# Mutants of a nanobody against a cysteine-rich CPCC domain-containing protein

The target is a bacterial cysteine-rich CPCC domain-containing protein.

Target sequence: MADPDWYSPADARPRLQCPCCDYVTLPERGRYLICPVCFWEDEGLDLDTPDEVSTANHCLTLRQARYNFQLFGACETDMMVHVLPVDEREQFRCRPRRLPKRQD

Starting nanobody, numbered sequentially along the chain: EVQLVESGGGVVQPGGSLRLSCAASGFTGIILYMYWYRQAAGIERELIASISRELNAIYVDSVKGRFTISRDNSENTMYLQMNSLRAEDTGLYYCAAVVRDRGGDLIRYWGQGTLVTVSS

Predicted complex (target, then binder):
């Protein structure tokens, strides 16, 4: 088979949920692996620290990146050309979560 | 250990040309994407060009027609030919790569940068 640009889901390793897009894509958390669905680089941040700055993701926070994913399908605009097509995201289970609302 | 090493930066007059190189080594697996970013003083690092393993290149508008990205997969080296340079092109130019390693994981790596100065 040709070696595609896309991440292959044939890998049998158990997967963990990406904190940006909620798709179950990551083989390990906190190892700087890139989610193929949203292209978030996972340094281990999760929804318990949604406003912590991620240096691995150009100083985005998870709150910003999750909004970006909902708006245009990637953690940031520059990564839109690298993410899996929408129809190929279905290879991964998605378990939607909500961020806590910010309180003033 | 993965290394990306940029070279070719320097001082050049407006309208001049430079050719940057980025050599990748120490990885297992394949390099899917390579990128050039630049960072001017006081500004966020910006993506300026990317190139896929299939040699499909994408540019931001500010460099289209002036810059050409290219890639030699046999040498794992990427180049940026910069023509018609302007003062606003001054900055630190970084190479980046996304690698699919032997285990199938996607990992981004960064170089240290090479300085380009365009001055009259």

All structures and binding effects described here are computed, not measured.

1. Once Gly104Asn is introduced, the binder is predicted to bind the target about as before. In CDR3, the glycine only grazes target Tyr7, whereas the asparagine hydrogen-bonds to the backbone of target Ser8. The added bond brings no evident benefit, and the starting design remains the parent, the best design so far on which each mutant is built.

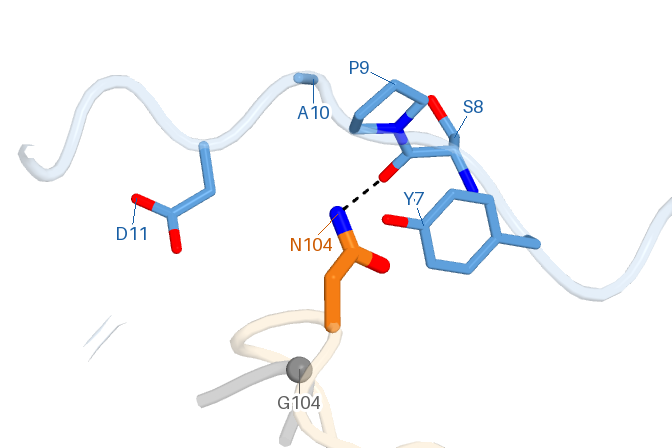
Gly104Asn is shown with the old residue in gray, the new one in orange and target residues Tyr7 to Asp11 in blue. In every panel, a dashed line is a polar contact in that particular model; the text counts only contacts that most of the models share.

2. For the binder carrying Gly104Asp, predicted association is favored over that of the parent. The aspartate hydrogen-bonds to the backbone of target Ala10. A carboxylate accepts hydrogen bonds from backbone NH groups more strongly than a neutral amide does, which may explain the difference from asparagine. This mutant becomes the parent.

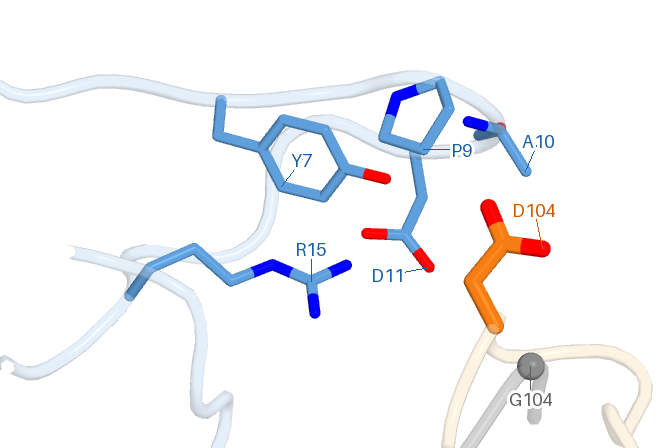
Gly104Asp is shown with target Tyr7, Pro9, Ala10, Asp11 and Arg15.

3. If Arg108Tyr were made, binding would be expected to suffer severely. This CDR3 arginine rests against target Ile34 and forms a salt bridge with target Glu41. The mutant cannot be placed reliably on the target, plausibly because a neutral ring cannot replace the charge pair. Arg108 is kept.

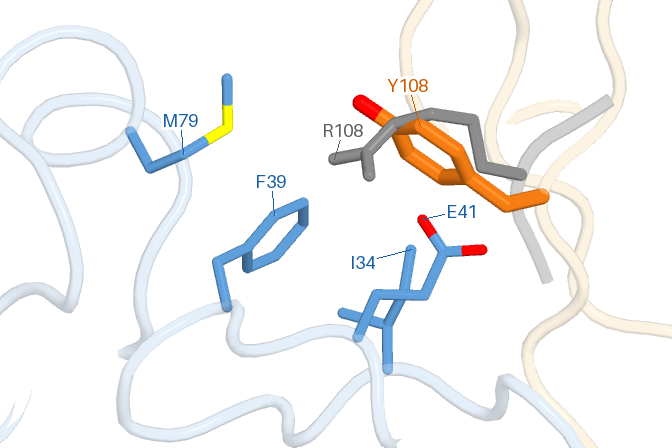
Arg108Tyr is overlaid on the parent's pose beside target Ile34, Phe39, Glu41 and Met79.

4. With Ser50Arg in place, the binder is predicted to bind far more loosely. The CDR2 serine lightly touches target His82. The arginine forms a salt bridge with target Glu41 and a hydrogen bond to the backbone of target Ala56, but the binder sits differently, suggesting that the long side chain does not fit the original arrangement. The parent is retained.

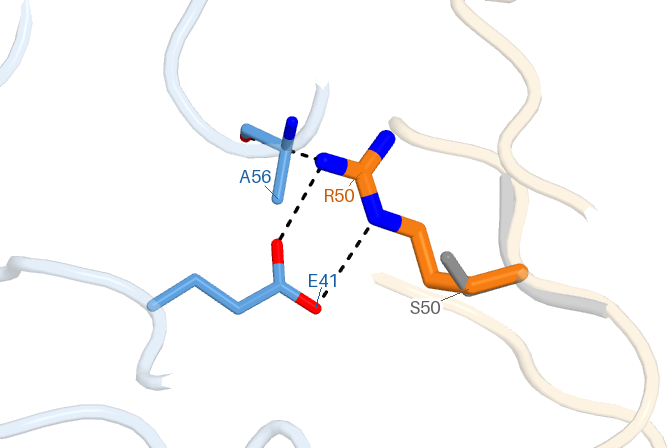
Ser50Arg is shown with target Glu41 and Ala56, with the parent overlaid on the mutant's pose.

5. For the binder carrying Gly29Phe + Gly103Tyr, modelled association is disfavored relative to the parent. CDR1 position 29 has no stable target contact before or after, and CDR3 position 103 keeps its backbone hydrogen bond to target Arg13. The contacts do not explain the decline, and neither mutation is carried forward.

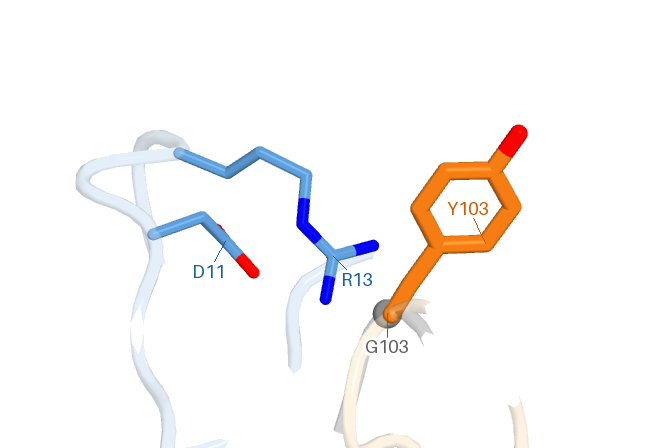
Gly103Tyr is shown with target Asp11 and Arg13.

6. If Leu106Phe were made, predicted binding would be badly compromised. The CDR3 leucine lies against target Ile34 and Pro36, and its main chain hydrogen-bonds to that of Ile34. No dependable binding geometry emerges for the mutant. The larger, rigid ring may prevent the close approach that backbone pairing requires, and Leu106 stays.

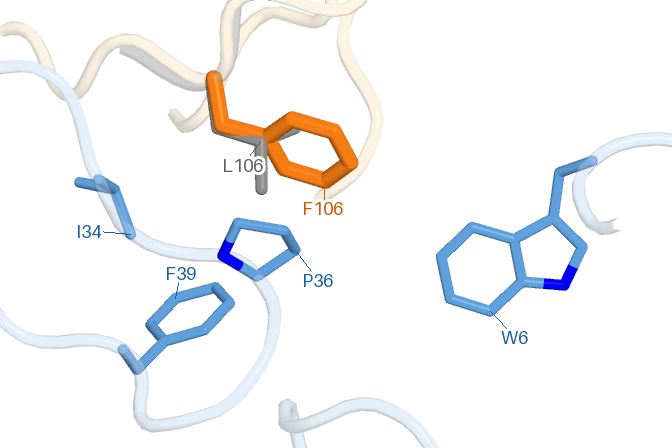
Leu106Phe is shown with target Trp6, Ile34, Pro36 and Phe39.

7. Once Tyr35Ser is introduced, the binder is expected to hold the target much more loosely. The CDR1 tyrosine packs against target His82, while the serine mutant has no well-defined position on the target. Serine is probably too short to supply the ring's packing surface. The parent is unchanged.

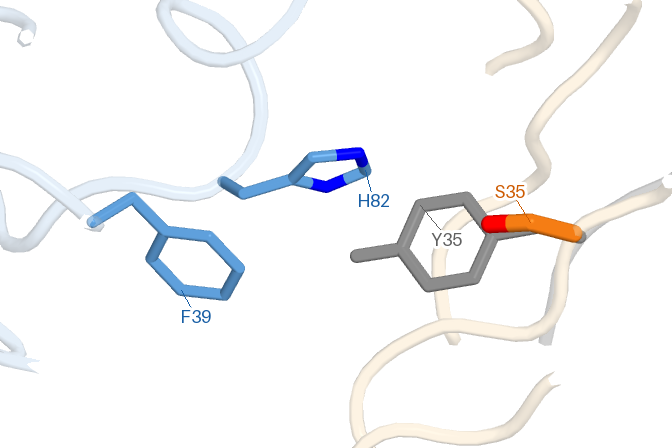
Tyr35Ser is shown with target Phe39 and His82.

8. For the binder carrying Arg100Gln, predicted association is strongly favored over that of the parent. The parent's CDR3 arginine has no persistent target contact, whereas glutamine packs against target Tyr7 and hydrogen-bonds to the backbone of target Ser8. Binder Leu32 also gains contact with Tyr7, and binder Tyr33 and Ser52 gain hydrogen bonds to target Asp5, the former to its backbone. The shorter, neutral side chain appears to let the target's N-terminal loop settle against the binder. This mutant becomes the parent.

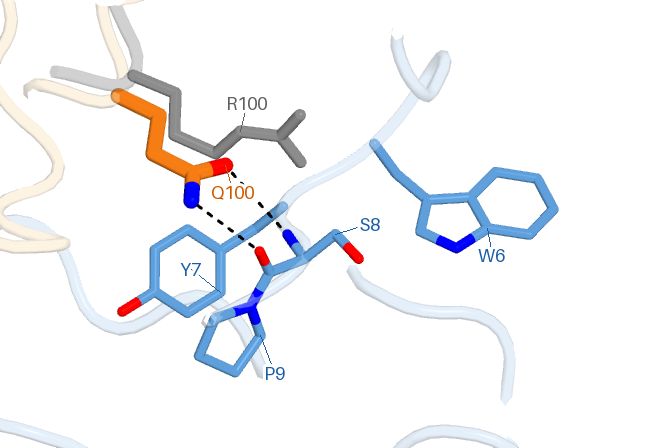
Arg100Gln is shown with target Trp6, Tyr7, Ser8 and Pro9.

9. If Ile30Asn + Val98Tyr were made, binding would be expected to weaken greatly. In the parent, CDR1 Ile30 only brushes target Asp3, while CDR3 Val98 sits against target Ile34 and Phe39. The mutant yields no trustworthy complex. Crowding of that hydrophobic patch by tyrosine is a plausible cause, although the two effects cannot be separated. Both mutations are dropped.

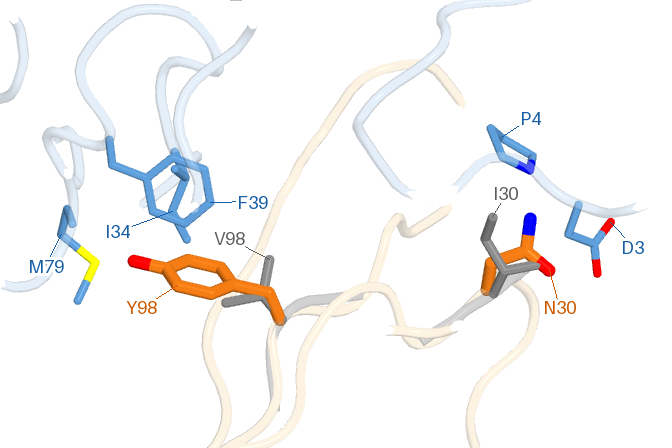
Ile30Asn + Val98Tyr is overlaid on the parent's pose beside target Asp3, Pro4, Ile34, Phe39 and Met79.

10. With Asp104Ile in place, the binder is predicted to bind far more weakly. In the current parent, Asp104 packs against target Pro9, hydrogen-bonds to the backbone of target Ala10 and Asp11 despite the latter's like charge, and bonds through its own backbone to target Tyr7. The mutant's placement is uncertain, perhaps because a hydrocarbon side chain cannot accept the loop's hydrogen bonds. Asp104 is kept.

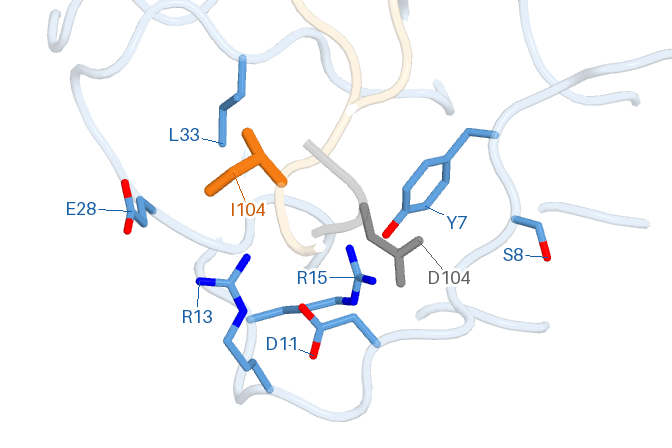
Asp104Ile is shown with target residues including Tyr7, Ser8, Asp11 and Arg13.

11. For the binder carrying Ser50Tyr, computed association is strongly disfavored. The parent's serine now hydrogen-bonds to target His82, and tyrosine trades this for packing against target Val81 and His82. Binder Tyr33 loses its bond to the His82 backbone, and framework Leu47 loses contact with target Asp78. As with arginine, bulk here seems to displace neighboring contacts. Ser50 stays.

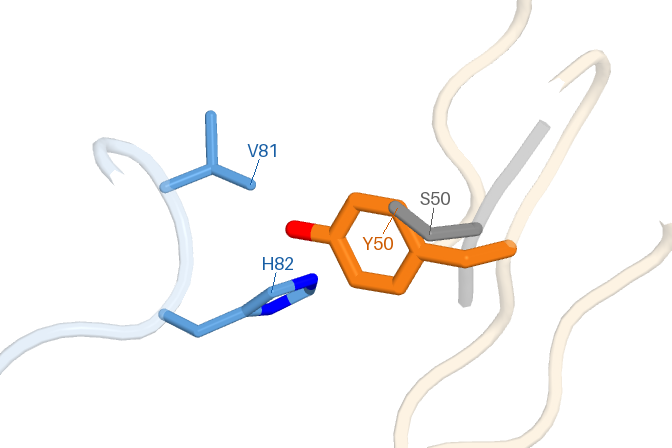
Ser50Tyr is shown with target Val81 and His82.

12. If Ser50His + Gln100Asn were made, predicted binding would be severely compromised. Binder His50 packs against target His82 without the serine's hydrogen bond, and binder Asn100 no longer engages target Tyr7 or Ser8. The contacts that binder Leu32, Tyr33 and Ser52 gained in mutant 8 disappear, although binder Asp104 acquires a salt bridge with target Arg13. Asparagine may be too short to reach the loop, but histidine could also be responsible. The parent is retained.

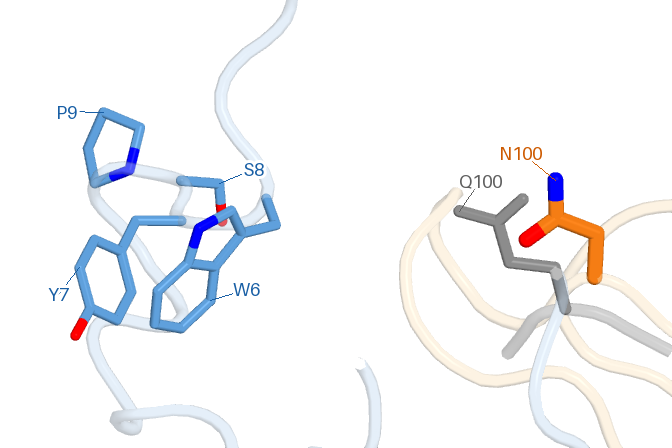
Gln100Asn is shown with target Trp6, Tyr7, Ser8 and Pro9.

13. Once Ser52Asp + Asp104Trp is introduced, the binder is expected to bind much more loosely. CDR2 position 52 loses its hydrogen bond to target Asp5, possibly through charge repulsion. The tryptophan covers a broad surface, including target Trp6, Tyr7, Arg15 and Phe92, but lacks the aspartate's hydrogen bonds. Binder Leu32 also leaves target Tyr7, and binder Tyr33 and Arg53 lose their bonds to Asp5. The added packing apparently cannot compensate, and neither mutation is kept.

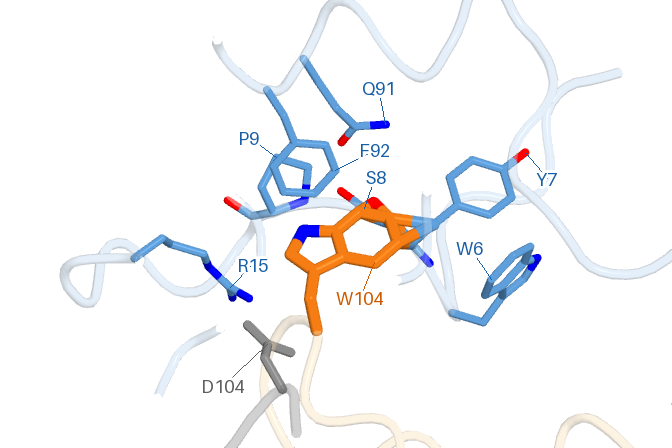
Asp104Trp is shown with target Trp6 to Pro9, Arg15, Gln91 and Phe92.

14. For the binder carrying Asp104Tyr + Ile107Phe, modelled association is far less favorable than for the parent. The rings replace the aspartate that bonds to the target's N-terminal loop and a CDR3 isoleucine that contacts target Leu33. No reliable complex is obtained. Loss of the aspartate could suffice, given mutant 10, so the effect of phenylalanine is unresolved. The parent stands.

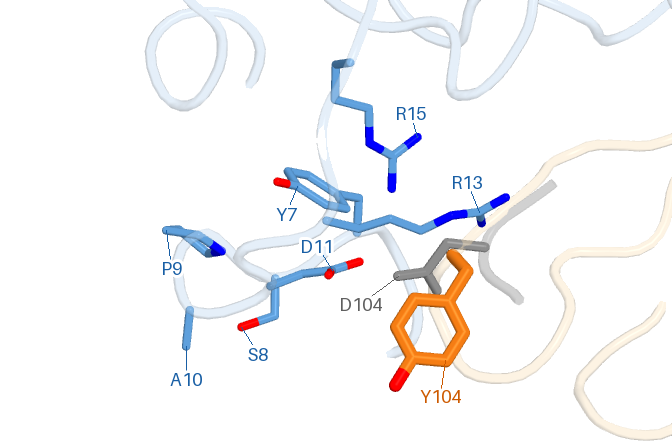
Asp104Tyr is shown with target Tyr7 to Asp11, Arg13 and Arg15.

15. If Ile58Asn + Ile107Arg were made, binding would be expected to improve. CDR2 position 58 touches target Val81 with either side chain. Binder Arg107 preserves the packing against target Leu33 and adds a hydrogen bond to the backbone of target Arg31, despite their like charges. Its aliphatic stem and polar tip may suit this site, but neither mutation is tested alone. The double mutant becomes the parent.

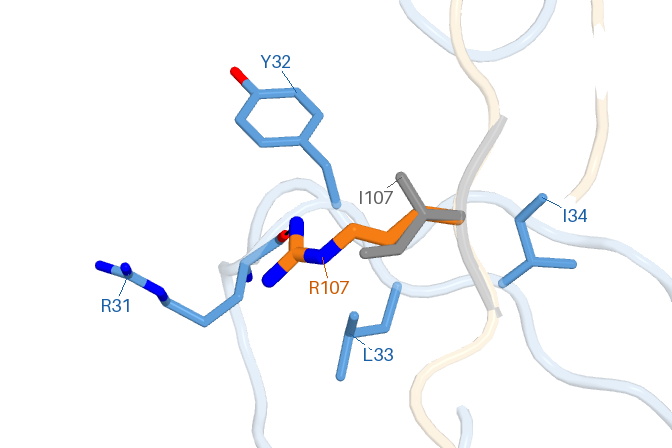
Ile107Arg is shown with target Arg31, Tyr32, Leu33 and Ile34.

16. With Tyr35Phe in place, the binder is predicted to bind about as tightly as before. Both rings pack against target His82, and binder Arg53 gains a salt bridge with target Asp3 without a net benefit. Together with mutant 7, this suggests that the ring matters and the hydroxyl is dispensable. The parent keeps Tyr35.

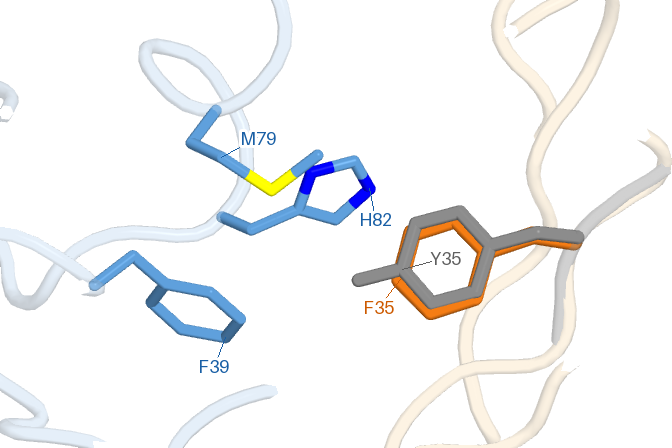
Tyr35Phe is shown with target Phe39, Met79 and His82.

17. For the binder carrying Gln100Tyr, predicted association is strongly disfavored. Tyrosine retains the contacts with target Tyr7 and Ser8, and binder Leu106 gains one with target Trp6. However, binder Leu32 separates from Tyr7, while binder Tyr33 loses its hydrogen bond to target Asp5 and binder Glu54 its packing there. The ring may shift the loop away from CDR1 and CDR2. Gln100 stays.

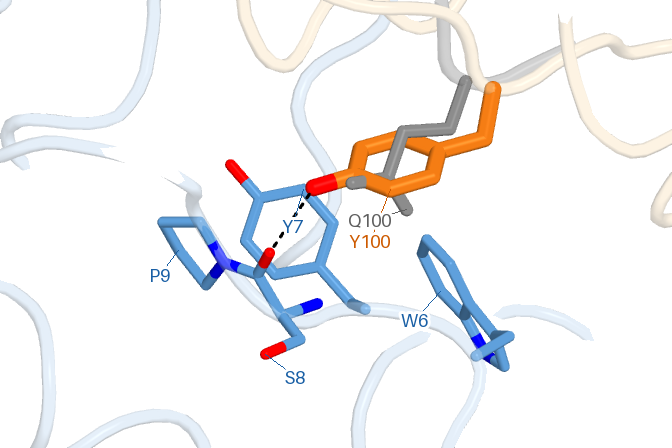
Gln100Tyr is shown with target Trp6, Tyr7, Ser8 and Pro9.

18. If Asp105Ile were made, computed binding would be greatly impaired. The CDR3 aspartate forms a salt bridge with target Arg13 and touches target Leu33. Isoleucine packs against target Pro27 and Leu33 but cannot pair with the charge. Binder Leu32, Gly103 and Asp104 also lose interactions with target Trp6, Arg13 and Ala10, respectively, suggesting that the salt bridge helps position the loop. The mutation is not kept.

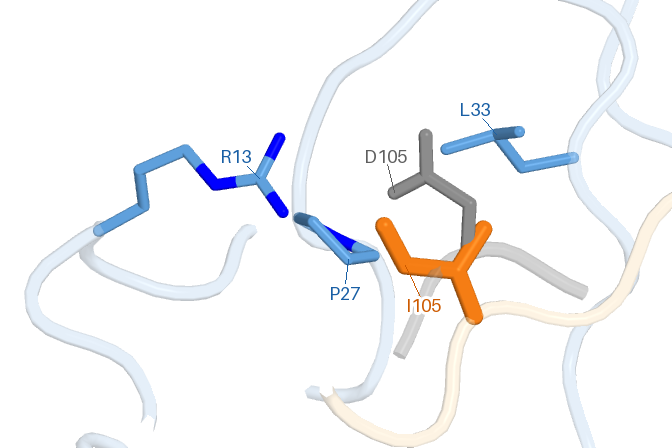
Asp105Ile is shown with target Arg13, Pro27 and Leu33.

The best design carries Ile58Asn + Arg100Gln + Gly104Asp + Ile107Arg. It is predicted to bind far better than the starting design, and its interface is modelled with confidence.

Final sequence: EVQLVESGGGVVQPGGSLRLSCAASGFTGIILYMYWYRQAAGIERELIASISRELNANYVDSVKGRFTISRDNSENTMYLQMNSLRAEDTGLYYCAAVVQDRGDDLRRYWGQGTLVTVSS

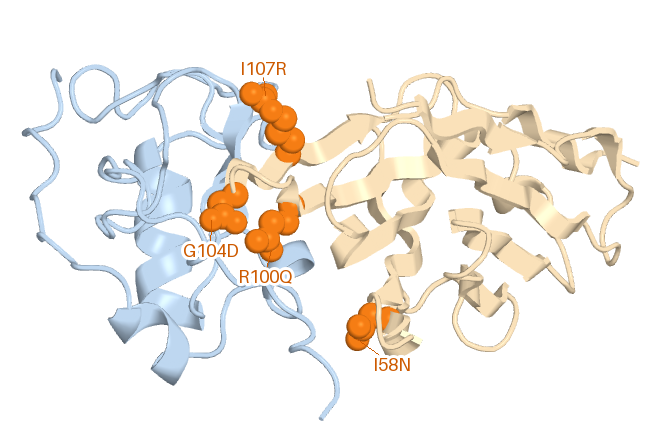
The final complex is shown with the target in pale blue, the binder in pale orange and the side chains that differ from the start as orange spheres.

The predictions favor a binder whose CDR3 holds the target's N-terminal loop through polar side chains of suitable length. Binder Gln100 and Asp104 bond to the loop's backbone, supported by Leu32, Tyr33 and Ser52 from the other CDRs. Binder Asp105 and Arg108 supply complementary charges for target Arg13 and Glu41, while the aliphatic Val98 and Leu106 cover the hydrophobic patch of target Ile34, Pro36 and Phe39. Near target His82, the preferred binder residues are an aromatic ring at position 35 and a small serine at 50. Binder Asn58 and Arg107 are favored as a pair.

The predictions argue against removing either salt bridge, enlarging binder positions 50 and 106 (and possibly 98), placing arginine or tyrosine at 100, or replacing Asp104 with a hydrophobic residue. They also disfavor extra packing that comes at the cost of existing hydrogen bonds and neighboring contacts.